# A nanobody against a histidine kinase

Target, a histidine kinase or one domain of it: MGKVAKDIMNKKLETISADATVYDAIERLIDKRIRSLLVLPKNHDDSYGVVTVRNIIFKVLAKNLDPHKIKIGDIASKPVLCVPQDTPLEKILEIMNSHNIARVFITDENKKIIGVVSFFDVLYNVLIEQAKK

Starting nanobody, numbered sequentially along the chain: EVQLVESGGGLVQPGRSLTLSCAASGFSFENNRVGWYRQAPGKQRELVAAIVLDRLKYADSVKGRFTISRDNAKNSIYLQMNSLRPEDTALYYCALKPLVLIIEPNVKDYYWGQGTQVTVSS

The two are predicted to dock like this:
Amino acid sequence: MGKVAKDIMNKKLETISADATVYDAIERLIDKRIRSLLVLPKNHDDSYGVVTVRNIIFKVLAKNLDPHKIKIGDIASKPVLCVPQDTPLEKILEIMNSHNIARVFITDENKKIIGVVSFFDVLYNVLIEQAKK
Amino acid sequence: EVQLVESGGGLVQPGRSLTLSCAASGFSFENNRVGWYRQAPGKQRELVAAIVLDRLKYADSVKGRFTISRDNAKNSIYLQMNSLRPEDTALYYCALKPLVLIIEPNVKDYYWGQGTQVTVSS
């Protein structure tokens, strides 16, 4: 059975201001039980970014920096990589591997972001498919 | 297919007002950089006004006279042009710049409309 992005994506998208602190992001990630946030553009010349648990751990905490003093816009990863909602899972995995990224965002026919597929979402799907056996 | 369709251009007298409209299909304006550019004969295309999220930007030459707005429900943007001057005469283009990277065939770095002519003359 061929799975596509929309079949396995997490539809709950969380955003955060680029001017918010890392501490704000930690609270949002823990409260919402999610591992990444979509970071809004800081200004007219900026694009969307993403901040992850890994980013916070290694770019802030491992360097003994104060999360109250670091802005999310300073550590966010760019660009945010997207694929259409009908993209086959196999292609998503290929893109994740070739770009060395743990997640891709999913777009509808009007190219709006409607979800995210992460490593976790892929593994969750493995369990769901096993449960049907 | 992505399409941007401008309307509302025309010939107007100095000091008058004009409203330009741009409707998009195949791409949402809501979460992208969208705006108006203009090109007078013999000159380079220049930014007139842009929106990114809730942030607005205007060229210095139009500040206080022009207002950009966006209607996400209609997937449209507008340019209200007041106190028009002869130097505002140009071909006005609607533009969309994606703010994310979409892995899909034929996605462009910018999308442009065909333009609508604004002529300010006595």
């Amino acid at each position: 059975m061929g799975k596509v992005a929309k079949d396995i994506m997490n539809k709950k998208l969380e955003t955060i201001s680029a001017d918010a602190t890392v501490y704000d992001a930690i609270e949002r990630l823990i409260d919402k039980r999610i591992r990444s946030l979509l970071v809004l553009p800081k200004n007219h010349d900026d694009s969307y970014g993403v901040v992850t648990v890994r980013n916070i751990i290694f770019k802030v905490l491992a360097k003994n920096l104060d999360p109250h003093k670091i802005k999310i816009g300073d550590i966010a990863s760019k660009p945010v990589l997207c694929v259409p909602q009908d993209t086959p899972l196999e292609k998503i995995l290929e893109i994740m591997n070739s770009h060395n990224i743990a997640r891709v965002f999913i777009t509808d026919e009007n190219k709006k972001i409607i979800g995210v597929v992460s490593f976790f979402d892929v593994l969750y799907n493995v369990l769901i498919e096993q449960a049907k056996k | 297919e992505v399409q941007l369709v401008e309307s509302g251009g025309g010939l107007v007298q100095p000091g008058r007002s004009l409203t330009l409209s741009c409707a998009a299909s195949g791409f949402s304006f809501e979460n992208n950089r969208v705006g108006w550019y203009r090109q007078a004969p013999g000159k380079q295309r220049e930014l007139v006004a842009a929106i990114v999220l809730d942030r607005l930007k205007y060229a210095d030459s139009v500040k206080g006279r022009f207002t950009i707005s966006r209607d996400n429900a209609k997937n449209s943007i507008y340019l209200q042009m007041n106190s028009l001057r002869p130097e505002d005469t140009a071909l006005y283009y609607c533009a969309l710049k994606p703010l994310v990277l979409i892995i899909e065939p034929n996605v462009k770095d910018y999308y442009w409309g065909q333009g609508t002519q604004v002529t300010v003359s006595s």

All structures and effects on binding described here were computed, not measured.

## The CDR1 and CDR3 contacts

The first mutant, S28T+N31Q, altered the binder's CDR1. Ser28 had shared a backbone hydrogen bond with target Asn110 and rested against target Lys112, while Asn31 had touched and hydrogen-bonded to target Tyr48. The pair was expected to enhance affinity and was carried forward. Thr28 kept the serine's contacts. Gln31 still lay against Tyr48, but now reached Lys112 and made its hydrogen bond to the backbone of target Ile113. The longer amide may explain the gain, although neither change was tested alone.

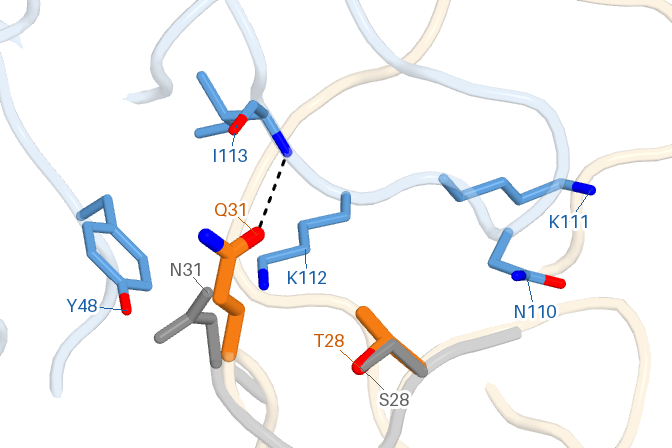
S28T+N31Q, with old side chains in gray, new ones in orange, and target Tyr48 and Asn110 to Ile113 in blue. The close-ups each come from a single predicted structure, whose polar contacts are dashed; the discussion ignores those that don't recur across predictions.

L101M+E104W lay in CDR3, where Leu101 touched target Pro79 and made backbone hydrogen bonds with target Val80 and Cys82, and Glu104 met target Pro84. Predicted affinity fell, and the mutant was set aside. Met101 preserved the backbone pairing and also touched target Leu81, whereas Trp104 only grazed target Pro84 and Thr87. A large ring left with little to cover may have been the liability, but the methionine could not be excluded.

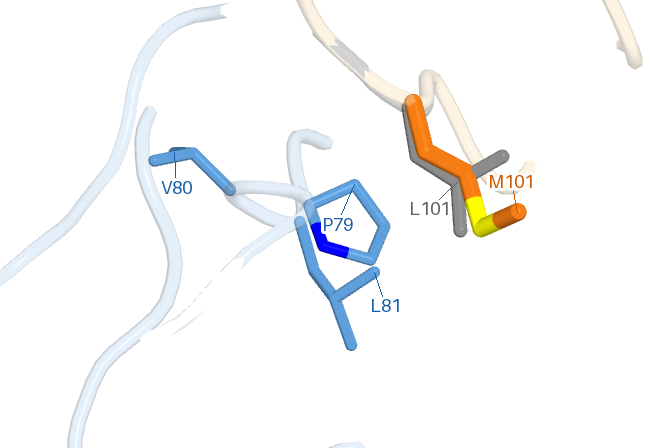
L101M beside target Pro79, Val80 and Leu81.

F27L+I102S replaced two binder residues that both leaned on target Lys111. It was expected to reduce affinity greatly and was dropped. The nanobody could no longer be placed reliably, so there were no new contacts to inspect. Loss of nonpolar surface around the lysine's hydrocarbon stem was a plausible cause.

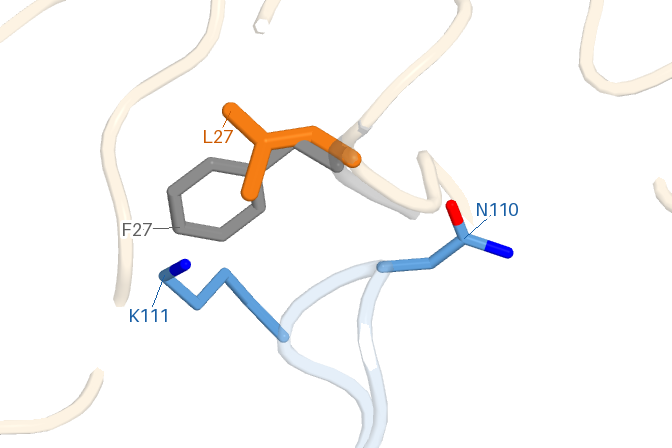
F27L near target Asn110 and Lys111.

V100A trimmed a CDR3 side chain that sat against target Tyr48, Val80 and Cys82. This change was predicted to enhance affinity and joined S28T+N31Q in the best design so far. Ala100 made only glancing contact with target Val80, Cys82 and Ile113. Nearby, binder Ile102 gained a contact with target Thr107, and binder Leu99 lost one with target Ser47. The smaller residue may have let the loop settle more comfortably against the target strand.

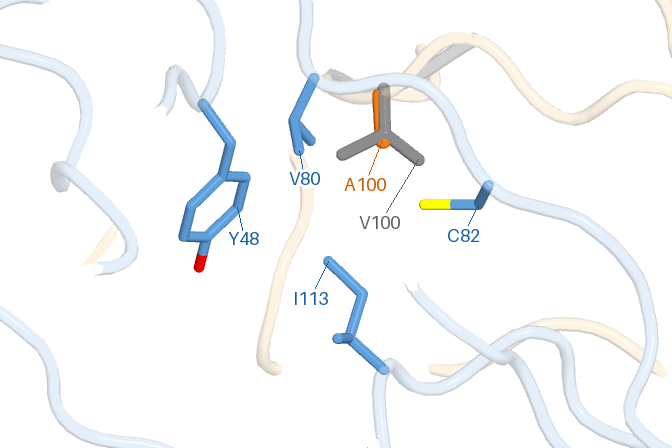
V100A among target Tyr48, Val80, Cys82 and Ile113.

F27E put a carboxylate where the binder's phenyl ring had met target Lys111. A large reduction in affinity was expected, and Phe27 stayed. No dependable model of the complex emerged. Although glutamate can pair with lysine, this position probably needed a nonpolar surface more than an opposite charge.

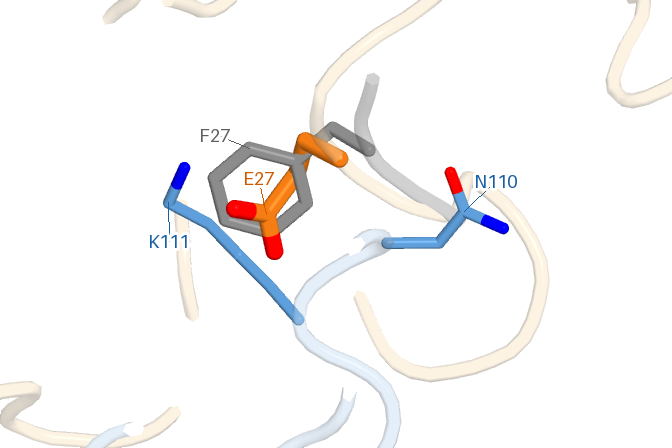
F27E near target Asn110 and Lys111.

## Around target His44, Cys82 and Lys111

K57N shortened a CDR2 residue that rested on target His44. Expected affinity was essentially unchanged, so the lysine was retained. Asn57 touched the same histidine, suggesting that the contact required neither a long side chain nor a positive charge.

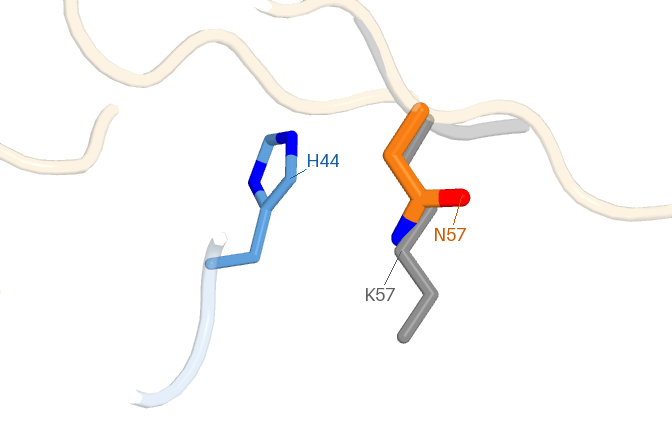
K57N beside target His44.

I103V removed one carbon from a CDR3 residue that contacted target Leu81 and Ile95 and paired with the backbone of target Cys82. The change was neutral for predicted affinity and was not adopted. Val103 kept all these interactions, as might be expected of another nonpolar, β-branched residue suited to an extended backbone.

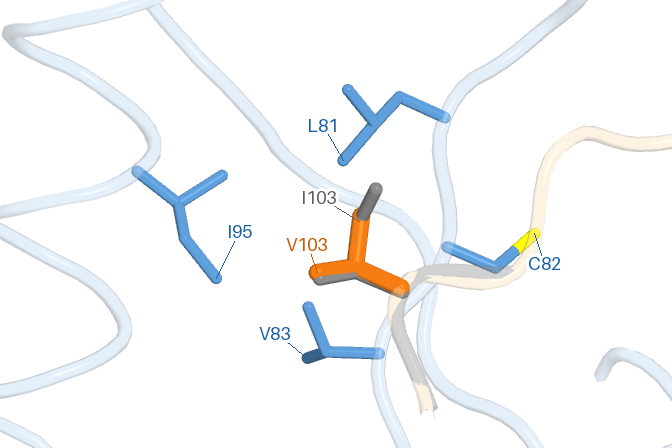
I103V with target Leu81, Cys82, Val83 and Ile95.

G26P+R33Y altered CDR1, where the Gly26 backbone hydrogen-bonded to target Lys111 and Arg33 merely brushed target His44 and Asp45. The mutant was expected to reduce affinity sharply and was discarded. Its position on the target could not be modelled with confidence. Proline may have forbidden a backbone shape open to glycine, or tyrosine may have fitted poorly; the two effects could not be separated.

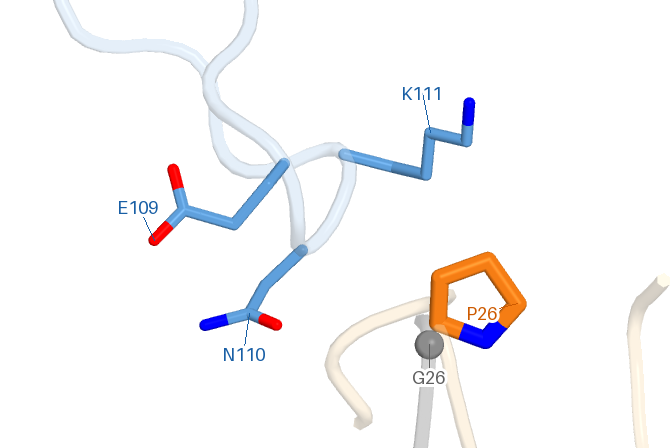
G26P near target Glu109, Asn110 and Lys111.

K57Q again replaced the binder lysine lying against target His44. Predicted affinity held steady, and the best design so far stood. Glutamine maintained the contact just as asparagine had, further evidence that this position tolerated different polar side chains.

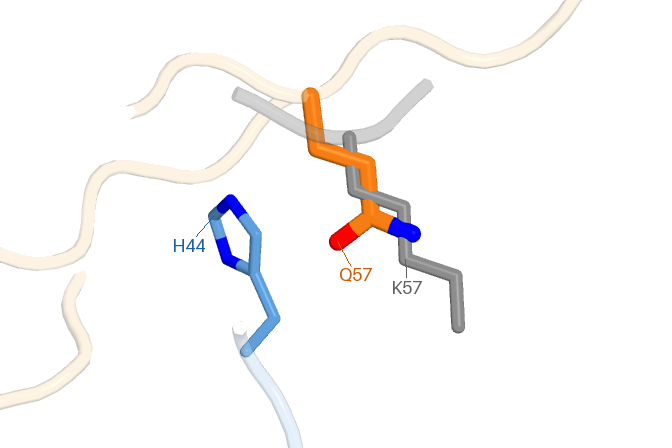
K57Q beside target His44.

T28Q+L101P changed two binder residues engaged through their backbones. Thr28 bonded to target Asn110 and touched Lys112, while Leu101 bonded to target Val80 and Cys82 and touched Pro79 and Leu81. Affinity was expected to fall steeply, and neither change was kept. Gln28 preserved its contacts, but Pro101 lost the bond to Val80. Binder Glu30 also lost its salt bridge to target Lys112, and binder Gln31 no longer nestled against target Ile113. Proline has no amide hydrogen to donate, so broken strand pairing was the likeliest cause, though T28Q may have contributed.

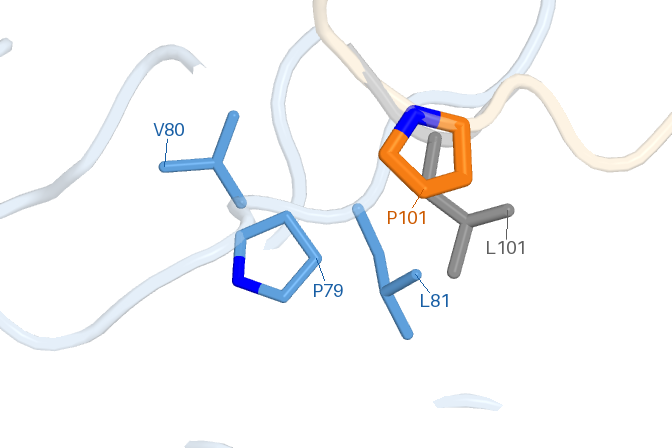
L101P beside target Pro79, Val80 and Leu81.

## CDR2 and the target loop from Pro41 to His44

V52W+R55K altered two CDR2 residues. Val52 had rested on target Pro41 and His44. Arg55 had formed a salt bridge with target Asp19, lain along target Lys42 while bonding to its backbone, and used its own backbone to bond to His44. The pair was predicted to reduce affinity and was left behind. Trp52 touched target Asn43 and His44 but not Pro41, Lys55 scarcely reached Lys42, and binder Leu101 lost contact with target Leu81. Lysine probably could not reproduce the spread of hydrogen bonds offered by arginine's guanidinium group, although the bulky tryptophan could also have displaced the loop.

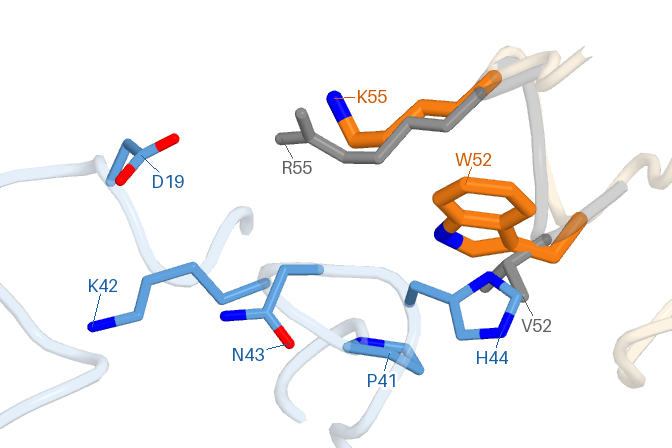
V52W+R55K with target Asp19 and Pro41 to His44.

## Target Lys111 and the strand along CDR3

I102Q placed an amide where the binder's isoleucine had contacted target Thr107 and Lys111. It was expected to reduce affinity, so Ile102 remained. Gln102 still met Lys111 but lost Thr107. The site seemed to prefer a nonpolar side chain, consistent with the earlier mutant containing I102S.

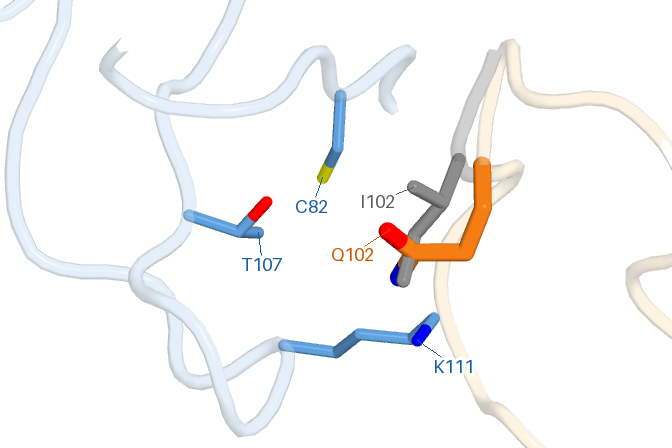
I102Q among target Cys82, Thr107 and Lys111.

F27I exchanged the binder's ring against target Lys111 for a branched aliphatic group. Predicted affinity was about the same, and the change was not retained. Ile27 kept the contact. Binder Gly26 lost its hydrogen bond to Lys111, while binder Glu104 gained a salt bridge to that lysine and binder Leu99 regained target Ser47. An aromatic ring thus appeared dispensable, which cast suspicion on the serine in F27L+I102S without proving it responsible.

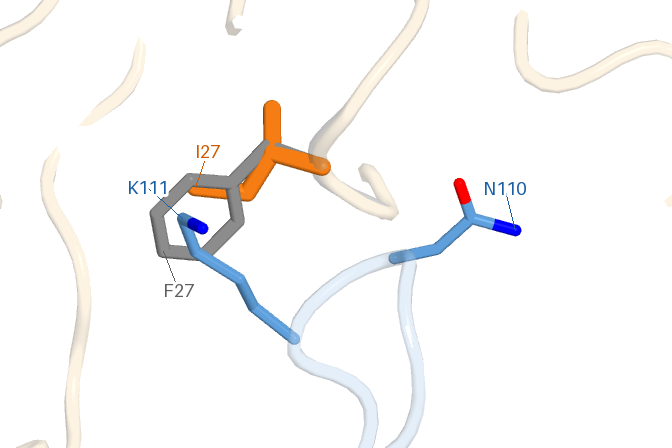
F27I near target Asn110 and Lys111.

F27Y added a hydroxyl to the same ring beside target Lys111. No appreciable shift in affinity was expected, and phenylalanine was again kept. Tyr27 held the contact, the Gly26 bond again gave way to the Glu104 salt bridge, and binder Ile102 reached target Pro84. Tyrosine presumably supplied enough nonpolar surface, as isoleucine had.

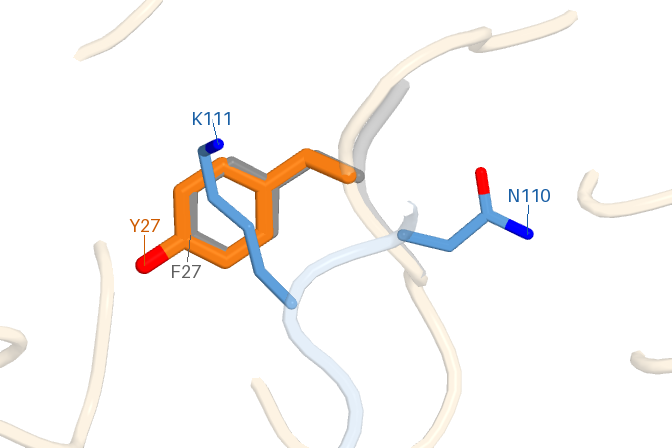
F27Y near target Asn110 and Lys111.

L101R introduced a charge where the binder's leucine touched target Pro79 and Leu81 and paired with the backbone of target Val80 and Cys82. The change was expected to enhance affinity and was adopted. Arg101 made the same contacts, so these did not explain the gain. Its hydrocarbon stem may have stood in for leucine while its charged tip remained in water.

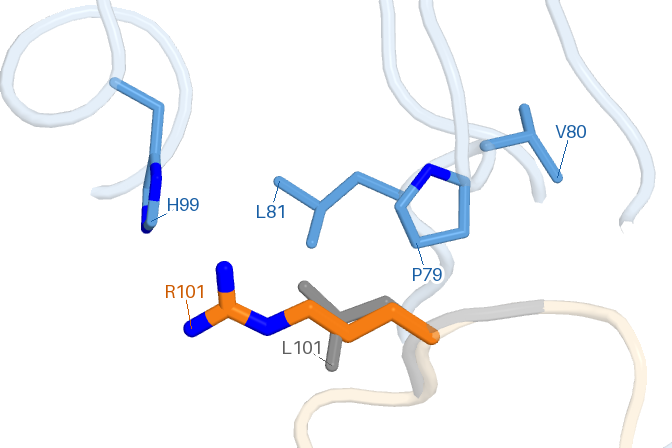
L101R with target Pro79, Val80, Leu81 and His99.

## The interface as a whole

The best design overall carried S28T+N31Q+V100A+L101R. It was expected to have much greater affinity than the starting nanobody, although its interface was modelled with only moderate confidence.

Final sequence: EVQLVESGGGLVQPGRSLTLSCAASGFTFEQNRVGWYRQAPGKQRELVAAIVLDRLKYADSVKGRFTISRDNAKNSIYLQMNSLRPEDTALYYCALKPLARIIEPNVKDYYWGQGTQVTVSS

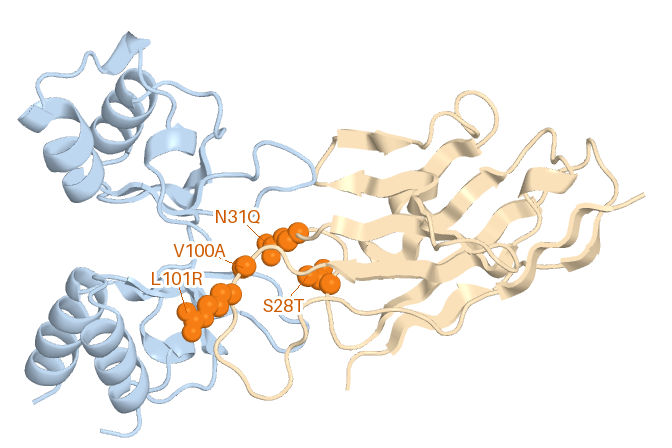
The final complex, with the target in pale blue, the binder in pale orange and the side chains that differ from the start as orange spheres.

The predictions favored a binder whose CDR3 paired backbone to backbone with the target: position 99 with target Tyr48, 101 with target Val80 and Cys82, and 103 with Cys82. Along this binder loop they preferred a small alanine at 100, arginine at 101 and nonpolar isoleucine at 102, and accepted isoleucine or valine at 103.

In CDR1, they favored a sizeable, largely nonpolar residue at 27 against target Lys111, together with the pair Thr28 and Gln31. In CDR2, they favored keeping Val52 with Arg55, which bridged to target Asp19, while 57 accepted lysine, asparagine or glutamine.

The clearest things to avoid were glutamate at binder position 27 and a polar residue at 102. Proline at 26 or 101 and tryptophan at 52 or 104 also looked unfavorable, though each was seen only alongside a second change.